# Mutating a minibinder against a putative TetR family transcriptional regulator

The target was a putative TetR family transcriptional regulator.

Target sequence: MAQGYHGTSMRQIAQRAGLTLGGVYTHFASKEEIWKAVLFERHPYHTILPVLRATKEETVEMFLRNAARRLVSELGKHNDLLRMMFIELVEFNGVHLPALYERIAPEIVPLFELVRSAEGSLRTIPPLILARSFLGFFFSYYITEAMLPPSLLAQMGEDALDTFIDIYLHGVLA

Starting binder sequence: SEDEKMLRQIIGAILERLKAVGDVKLMMELYIIVRDYDKSGDIDKALEKAEKLLDKLKVAEKEKAEAEAQ

A model of the two together, with the target as the first chain:
Amino acid sequence: MAQGYHGTSMRQIAQRAGLTLGGVYTHFASKEEIWKAVLFERHPYHTILPVLRATKEETVEMFLRNAARRLVSELGKHNDLLRMMFIELVEFNGVHLPALYERIAPEIVPLFELVRSAEGSLRTIPPLILARSFLGFFFSYYITEAMLPPSLLAQMGEDALDTFIDIYLHGVLA
Amino acid sequence: SEDEKMLRQIIGAILERLKAVGDVKLMMELYIIVRDYDKSGDIDKALEKAEKLLDKLKVAEKEKAEAEAQ
């Protein structure tokens, strides 16, 4: 008709997408709807939380060491995490973060309550603060590793994570 | 417009299939297509990118189906 290339291409793309032209089903996706799907359905916490929950050790120290190594390893698999957070903060002013944290907190707080209840091994730290400090400290390791030049990272050697872990433990262990 | 409505319906259909596959990189590509369209109004460019995304989606769906069959 009036479109030629344009109209034909659009109909073909619709069919390839699975859209039936005579069907009663319609779906209208906004930029925000897509973003919420990315943020809530594909946030790295979906793979990180099970890994932390599966960490089983005899001592609080060994638990925190192994949980930290697993956390950093899982964060490294999610190359897009920084980009996800920048989009949320810059383009959406962080409006979806409270709902995200409401999903995460019920999964995290009980884990750190069990760790905190281990006798004599930890300073007295509220479970929410323990969780926040742990996740924040090792997230900062992830961020700074992503930001530093490869030559500077090479100078630090392969022991950098173990040193971060030791710093954290000296702050939280009795 | 009718073209914009059709584009948005195409995007919605792609989104539902991407959710089923679970490919975060492709979902972010879809977000960028729509964000860029919201700024430019360029339907032709959005359709071109959506078509290329569909090519990637078909590959991702095939790989997921093969993994589940094993």

All structures were computed, and effects on binding were inferred from assessments of the modelled interfaces rather than measured.

## Helices 1 and 2 against the target

Design 1 carried the binder mutations R17E and K25N. Arg17 had hydrogen-bonded to the backbone of target Arg16 and Ala17, while Lys25 had grazed target Asp80. Predicted binding was essentially unchanged, so the starting design remained the incumbent, the best so far and the parent of the next design. Glu17 lost the hydrogen bonds, but binder Lys58 gained one to the backbone of target Arg16, perhaps compensating.

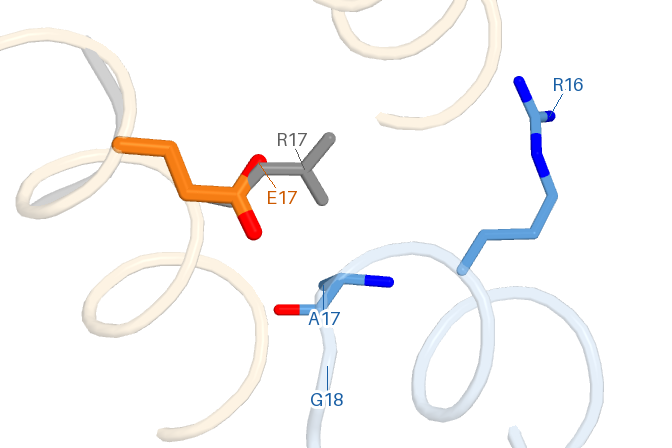
R17E beside target Arg16, Ala17 and Gly18, with the old side chain gray, the new one orange and target residues blue. In every panel, a dashed line is a polar contact in that particular model; the discussion ignores those that don't recur across predictions.

Design 2 combined G12M, M27Q and Y31H. Gly12 had made little contact, and Met27 had rested on target Ala37, Val38 and Arg42. Tyr31 had nestled among target Lys31, Trp35, Ile87 and Phe92 and hydrogen-bonded to target Glu91. The combination was predicted to diminish binding. Although Met12 added packing, Gln27 lost target Ala37 and His31 lost target Ile87, suggesting that more polar side chains suited this largely nonpolar surface poorly.

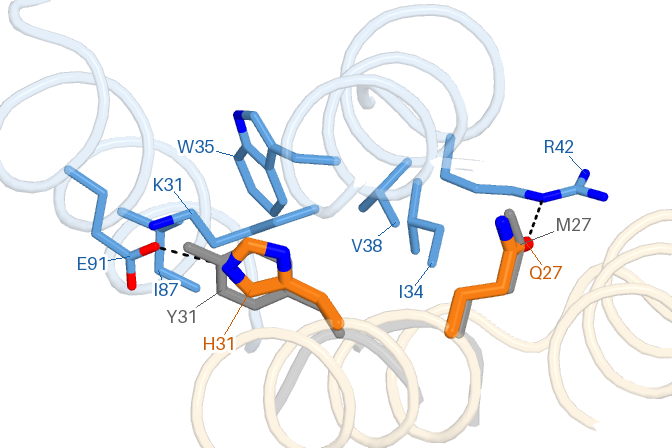
Y31H and M27Q with target Lys31, Trp35, Val38, Arg42, Ile87 and Glu91.

Design 3 introduced I14R and L15M. Ile14 had brushed target Ala17, and Leu15 had lain against target Ile34. A much weaker binder was expected. Met15 added target Ala37, but binder Ala13 and Arg17 lost their contacts around target Ala17. Placing a charge at the formerly hydrophobic position 14 may have unsettled helix 1.

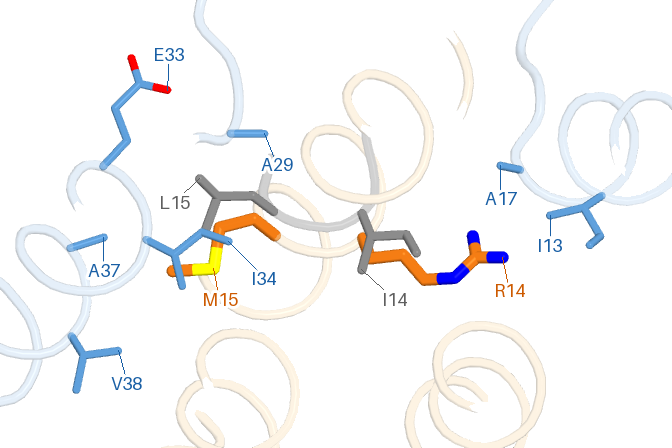
L15M and I14R with target Ile13, Ala17, Ile34 and Ala37.

Design 4 paired M27F with D55Y. Met27 had contacted target Ala37, Val38 and Arg42, and Asp55 in helix 3 had formed a salt bridge with target Arg16. The pair was predicted to diminish binding. Phe27 kept the same partners, but Tyr55 found no lasting contact and binder Leu15 left target Ile34. The lost salt bridge or crowding by the phenyl ring could have been responsible.

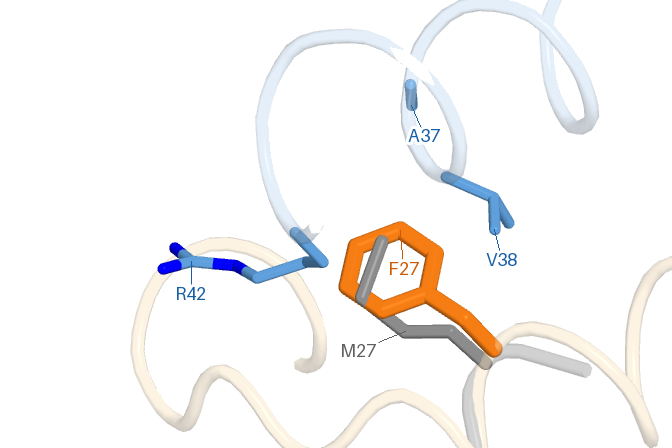
M27F against target Ala37, Val38 and Arg42.

Design 5 contained R17Y and Y31R. Arg17 had bonded to the target backbone, and Tyr31 had occupied the site around target Trp35. This design was expected to be a far weaker binder. It could not be placed reliably on the target, leaving its contacts unknown. Arginine was plausibly a poor substitute for a ring beside nonpolar residues and the positive target Lys31.

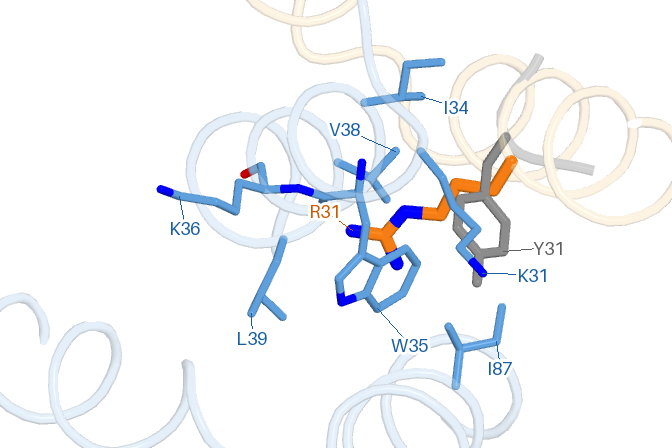
Y31R laid onto the earlier design's pose, near target Lys31, Ile34, Trp35 and Ile87.

## The surface around target Ile34 and Trp35

Design 6 brought in L15F and L30S, replacing two leucines that had both touched target Ile34. Together they were predicted to boost binding, and this design became the incumbent, passing both mutations to later designs. Phe15 spread across target Ile34, Ala37 and Val38, while Ser30 made only faint contact. Binder Met28 also reached target Trp35, and binder Asp38 formed a salt bridge with target Lys31. The larger ring probably covered the nonpolar patch better, perhaps using room freed by serine, though neither mutation was tested alone.

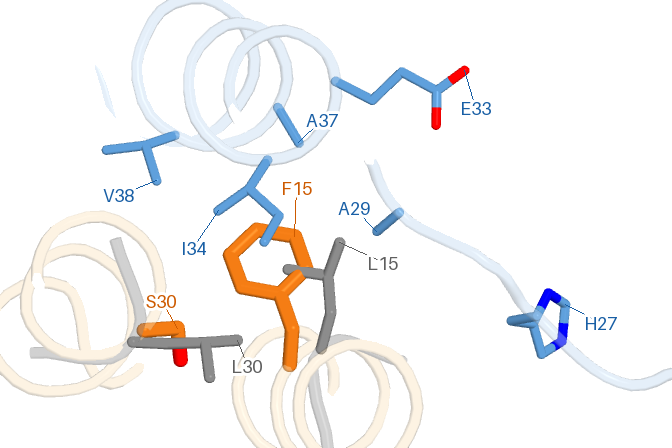
L15F and L30S with target Ile34, Ala37 and Val38.

Design 7 carried G12S, Y31F and E51D. Gly12 had skimmed target Ala29, Tyr31 had hydrogen-bonded to target Glu91, and Glu51 had touched target Ile13 while pairing with target Arg16. Binding was predicted to stay about level, and the incumbent stood. Phe31 kept the ring's packing without the hydrogen bond, while Ser12 bonded to the backbone of target Ala29 and Asp51 to target Tyr5. These gains may have offset the missing hydroxyl.

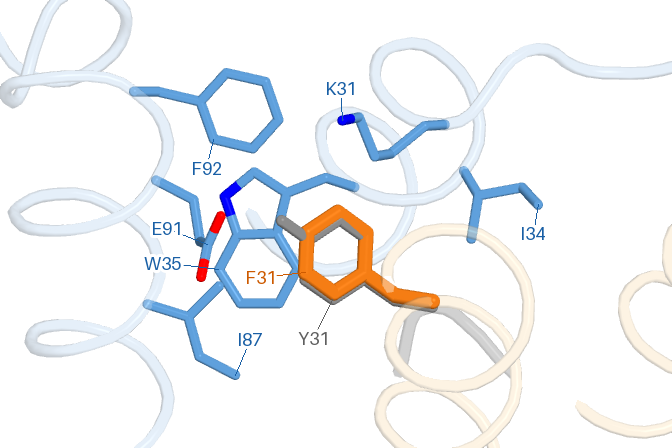
Y31F among target Lys31, Trp35, Ile87, Glu91 and Phe92.

Design 8 combined V24A, I32N and E51V. Val24 had rested on target Arg42 and Asp80, Ile32 had grazed target Arg83, and Glu51 had paired with target Arg16. These mutations were predicted to diminish binding sharply. Val51 could not form a salt bridge, Ala24 exchanged target Asp80 for Glu41, and binder Lys19 lost its bonds to target Glu41 and Arg42. Losing polar anchors in separate regions probably contributed.

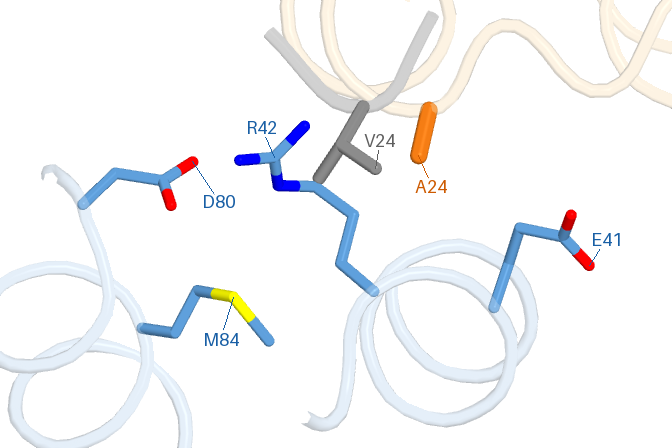
V24A with target Glu41, Arg42, Asp80 and Met84.

Design 9 introduced M6K, Y31R and K52V. Met6 had leaned on target Met10, Tyr31 had sat against target Trp35 and its neighbours, and Lys52 had lacked a stable partner. The result was expected to be a much weaker binder. No dependable arrangement of the complex emerged. The same had happened in design 5, casting suspicion on the shared Y31R without isolating it.

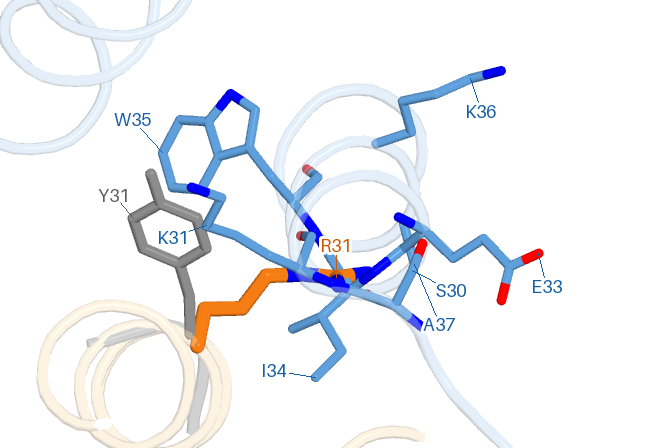
Y31R superimposed on the earlier design's pose, beside target Lys31, Ile34 and Trp35.

## Helices 1 and 3 around target Ile13 and Arg16

Design 10 paired R8V with E51D. Arg8 had lain on target Phe28, and Glu51 had engaged target Ile13 and Arg16. A weaker binder was expected. Both replacements kept those partners, but binder Phe15 lost target Ile34 and binder Met28 lost target Trp35. Contacts at the mutated sites did not explain the decline, although the tolerance of E51D in design 7 pointed tentatively to R8V.

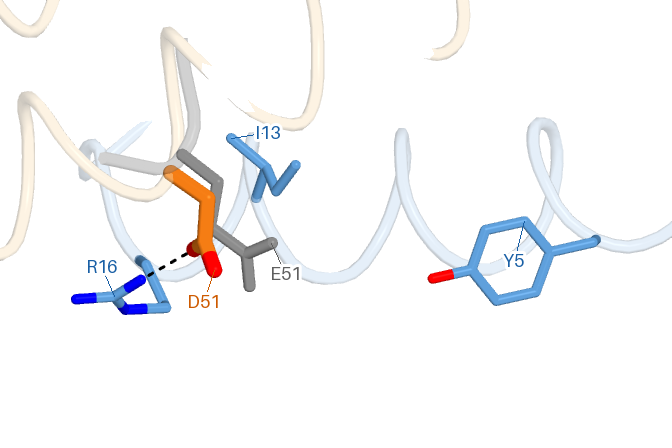
E51D with target Tyr5, Ile13 and Arg16.

Design 11 contained D3S, I10L and Y31F. Asp3 had contacted target Met10, Ile10 had covered target Ile13 and Ala14, and Tyr31 had bonded to target Glu91. The set was predicted to diminish binding. Ser3 scarcely reached target Met10, Leu10 lost target Ala14, and Phe31 lacked the hydrogen bond. Several small losses may have added up.

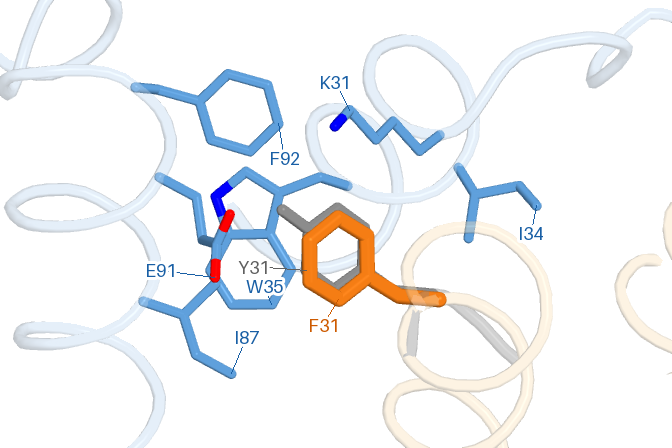
Y31F near target Lys31, Ile34, Trp35, Glu91 and Phe92.

Design 12 carried E48Q and E51N in helix 3. Glu48 had made no persistent contact, whereas Glu51 had formed a salt bridge with target Arg16. Predicted binding hardly moved, and the incumbent was kept. Asn51 still touched target Ile13 and now hydrogen-bonded to target Arg16, suggesting that a neutral polar group could stand in for the charge.

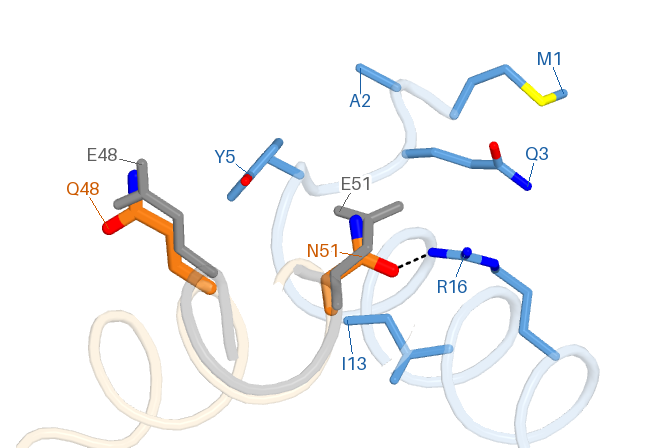
E51N and E48Q with target Gln3, Tyr5, Ile13 and Arg16.

Design 13 combined Q9R, D38G and L54M. Gln9 had brushed target Leu19 and His27, Asp38 had paired with target Lys31, and Leu54 had rested on target Arg16 and Ala17. It was expected to bind about as well as the incumbent and was not adopted. Arg9 settled on target Leu19 and Tyr25, and Met54 added target Ile13. The lost salt bridges of binder Asp38 and Lys19 may have cancelled those gains.

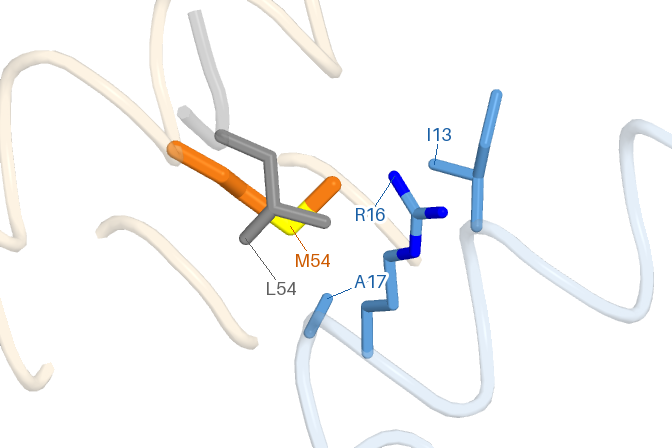
L54M beside target Ile13, Arg16 and Ala17.

## The charged sites at target Glu91 and Arg16

Design 14 introduced R35Q and E48M. Arg35 in helix 2 had touched target Lys31 and formed a salt bridge with target Glu91, while Glu48 had no regular partner. The pair was predicted to diminish binding greatly. Gln35 offered target Glu91 only a hydrogen bond, binder Tyr31 lost its packing against that glutamate, and Met48 stayed unengaged. The missing positive charge was the likeliest cause.

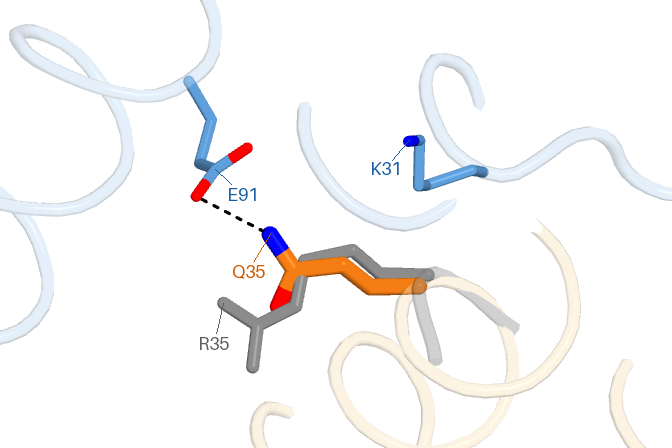
R35Q with target Lys31 and Glu91.

Design 15 brought together E16H, Y31E and R35H. Glu16 had grazed target His27, and Tyr31 and Arg35 had both held target Glu91. A far weaker binder was expected. Its placement was too uncertain for contacts to be assigned. Glu31 would plausibly have sacrificed aromatic packing and repelled target Glu91, with a mostly neutral His35 offering little countercharge.

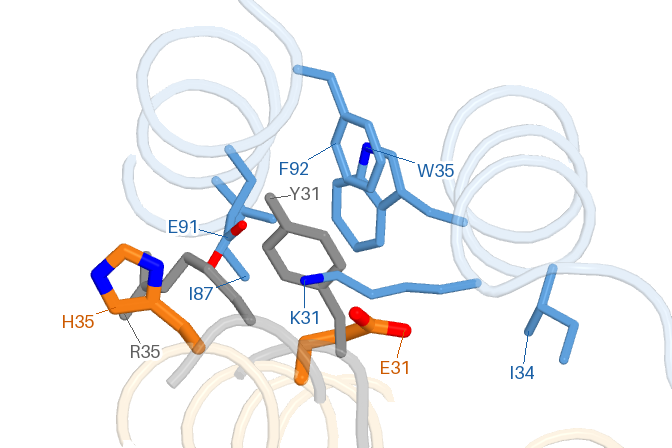
Y31E and R35H with target Lys31, Trp35, Ile87, Glu91 and Phe92.

Design 16 contained R35K, E48K and E51L. Arg35 and Glu51 had formed salt bridges with target Glu91 and Arg16, respectively, while Glu48 had been unengaged. The mutations were predicted to diminish binding. Lys35 kept its bridge but not arginine's packing, binder Tyr31 lost hold of target Glu91, and Leu51 retained only target Ile13. Both charged sites were probably less well satisfied.

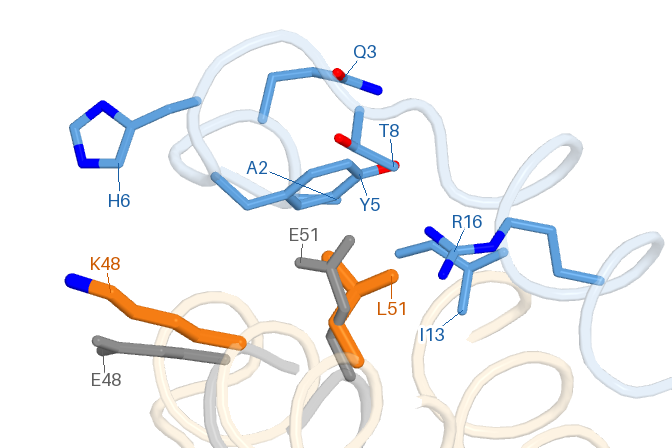
E51L and E48K with target Tyr5, His6, Ile13 and Arg16.

Design 17 carried K19R, K39R and E51D. Lys19 had paired with target Glu41 and made a backbone hydrogen bond to target Arg42. Lys39 had lacked a lasting contact, and Glu51 had engaged target Ile13 and Arg16. This design was expected to be a stronger binder and became the incumbent. Arg19 and Asp51 preserved the earlier interactions, while Arg39 added a salt bridge to target Glu91. That bridge was a plausible source of the gain, although the three mutations were not separated.

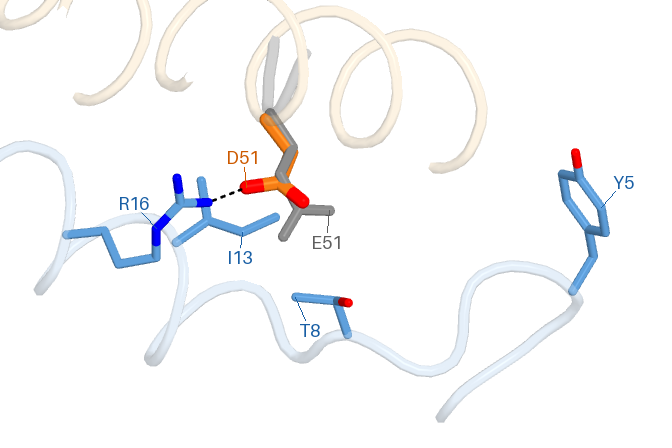
E51D with target Tyr5, Thr8, Ile13 and Arg16.

## The interface as a whole

Design 17 was the best overall and was predicted to bind more strongly than the start, from which it differed by L15F, K19R, L30S, K39R and E51D.

Final binder sequence: SEDEKMLRQIIGAIFERLRAVGDVKLMMESYIIVRDYDRSGDIDKALEKADKLLDKLKVAEKEKAEAEAQ

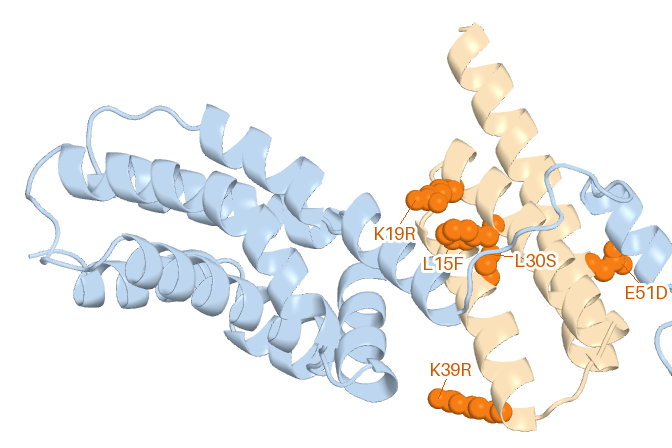
The final complex, with the target pale blue, the binder pale orange and side chains that differ from the start as orange spheres.

The predictions favored a binder that covered the target's nonpolar patches. Binder Phe15, accompanied by Ser30, suited target Ile34 and Ala37, with binder Met27 and Met28 around target Val38. Binder position 31 appeared to need a large aromatic ring against target Trp35, Ile87 and Phe92, and tyrosine also supplied a hydrogen bond to target Glu91. Binder Met6, Ile10 and Leu47 covered the patch formed by target Met10, Ile13 and Ala14.

Around these patches, the predictions favored complementary charges: arginines at binder positions 35 and 39 for target Glu91, a basic residue at 19 for target Glu41, and Asp55 plus an acidic or hydrogen-bonding residue at 51 for target Arg16. They disfavored designs with a charge at binder position 14 or 31, a neutral residue at 35, or a hydrophobic residue at 51. Because every design carried several mutations, these preferences remained inferences from combinations.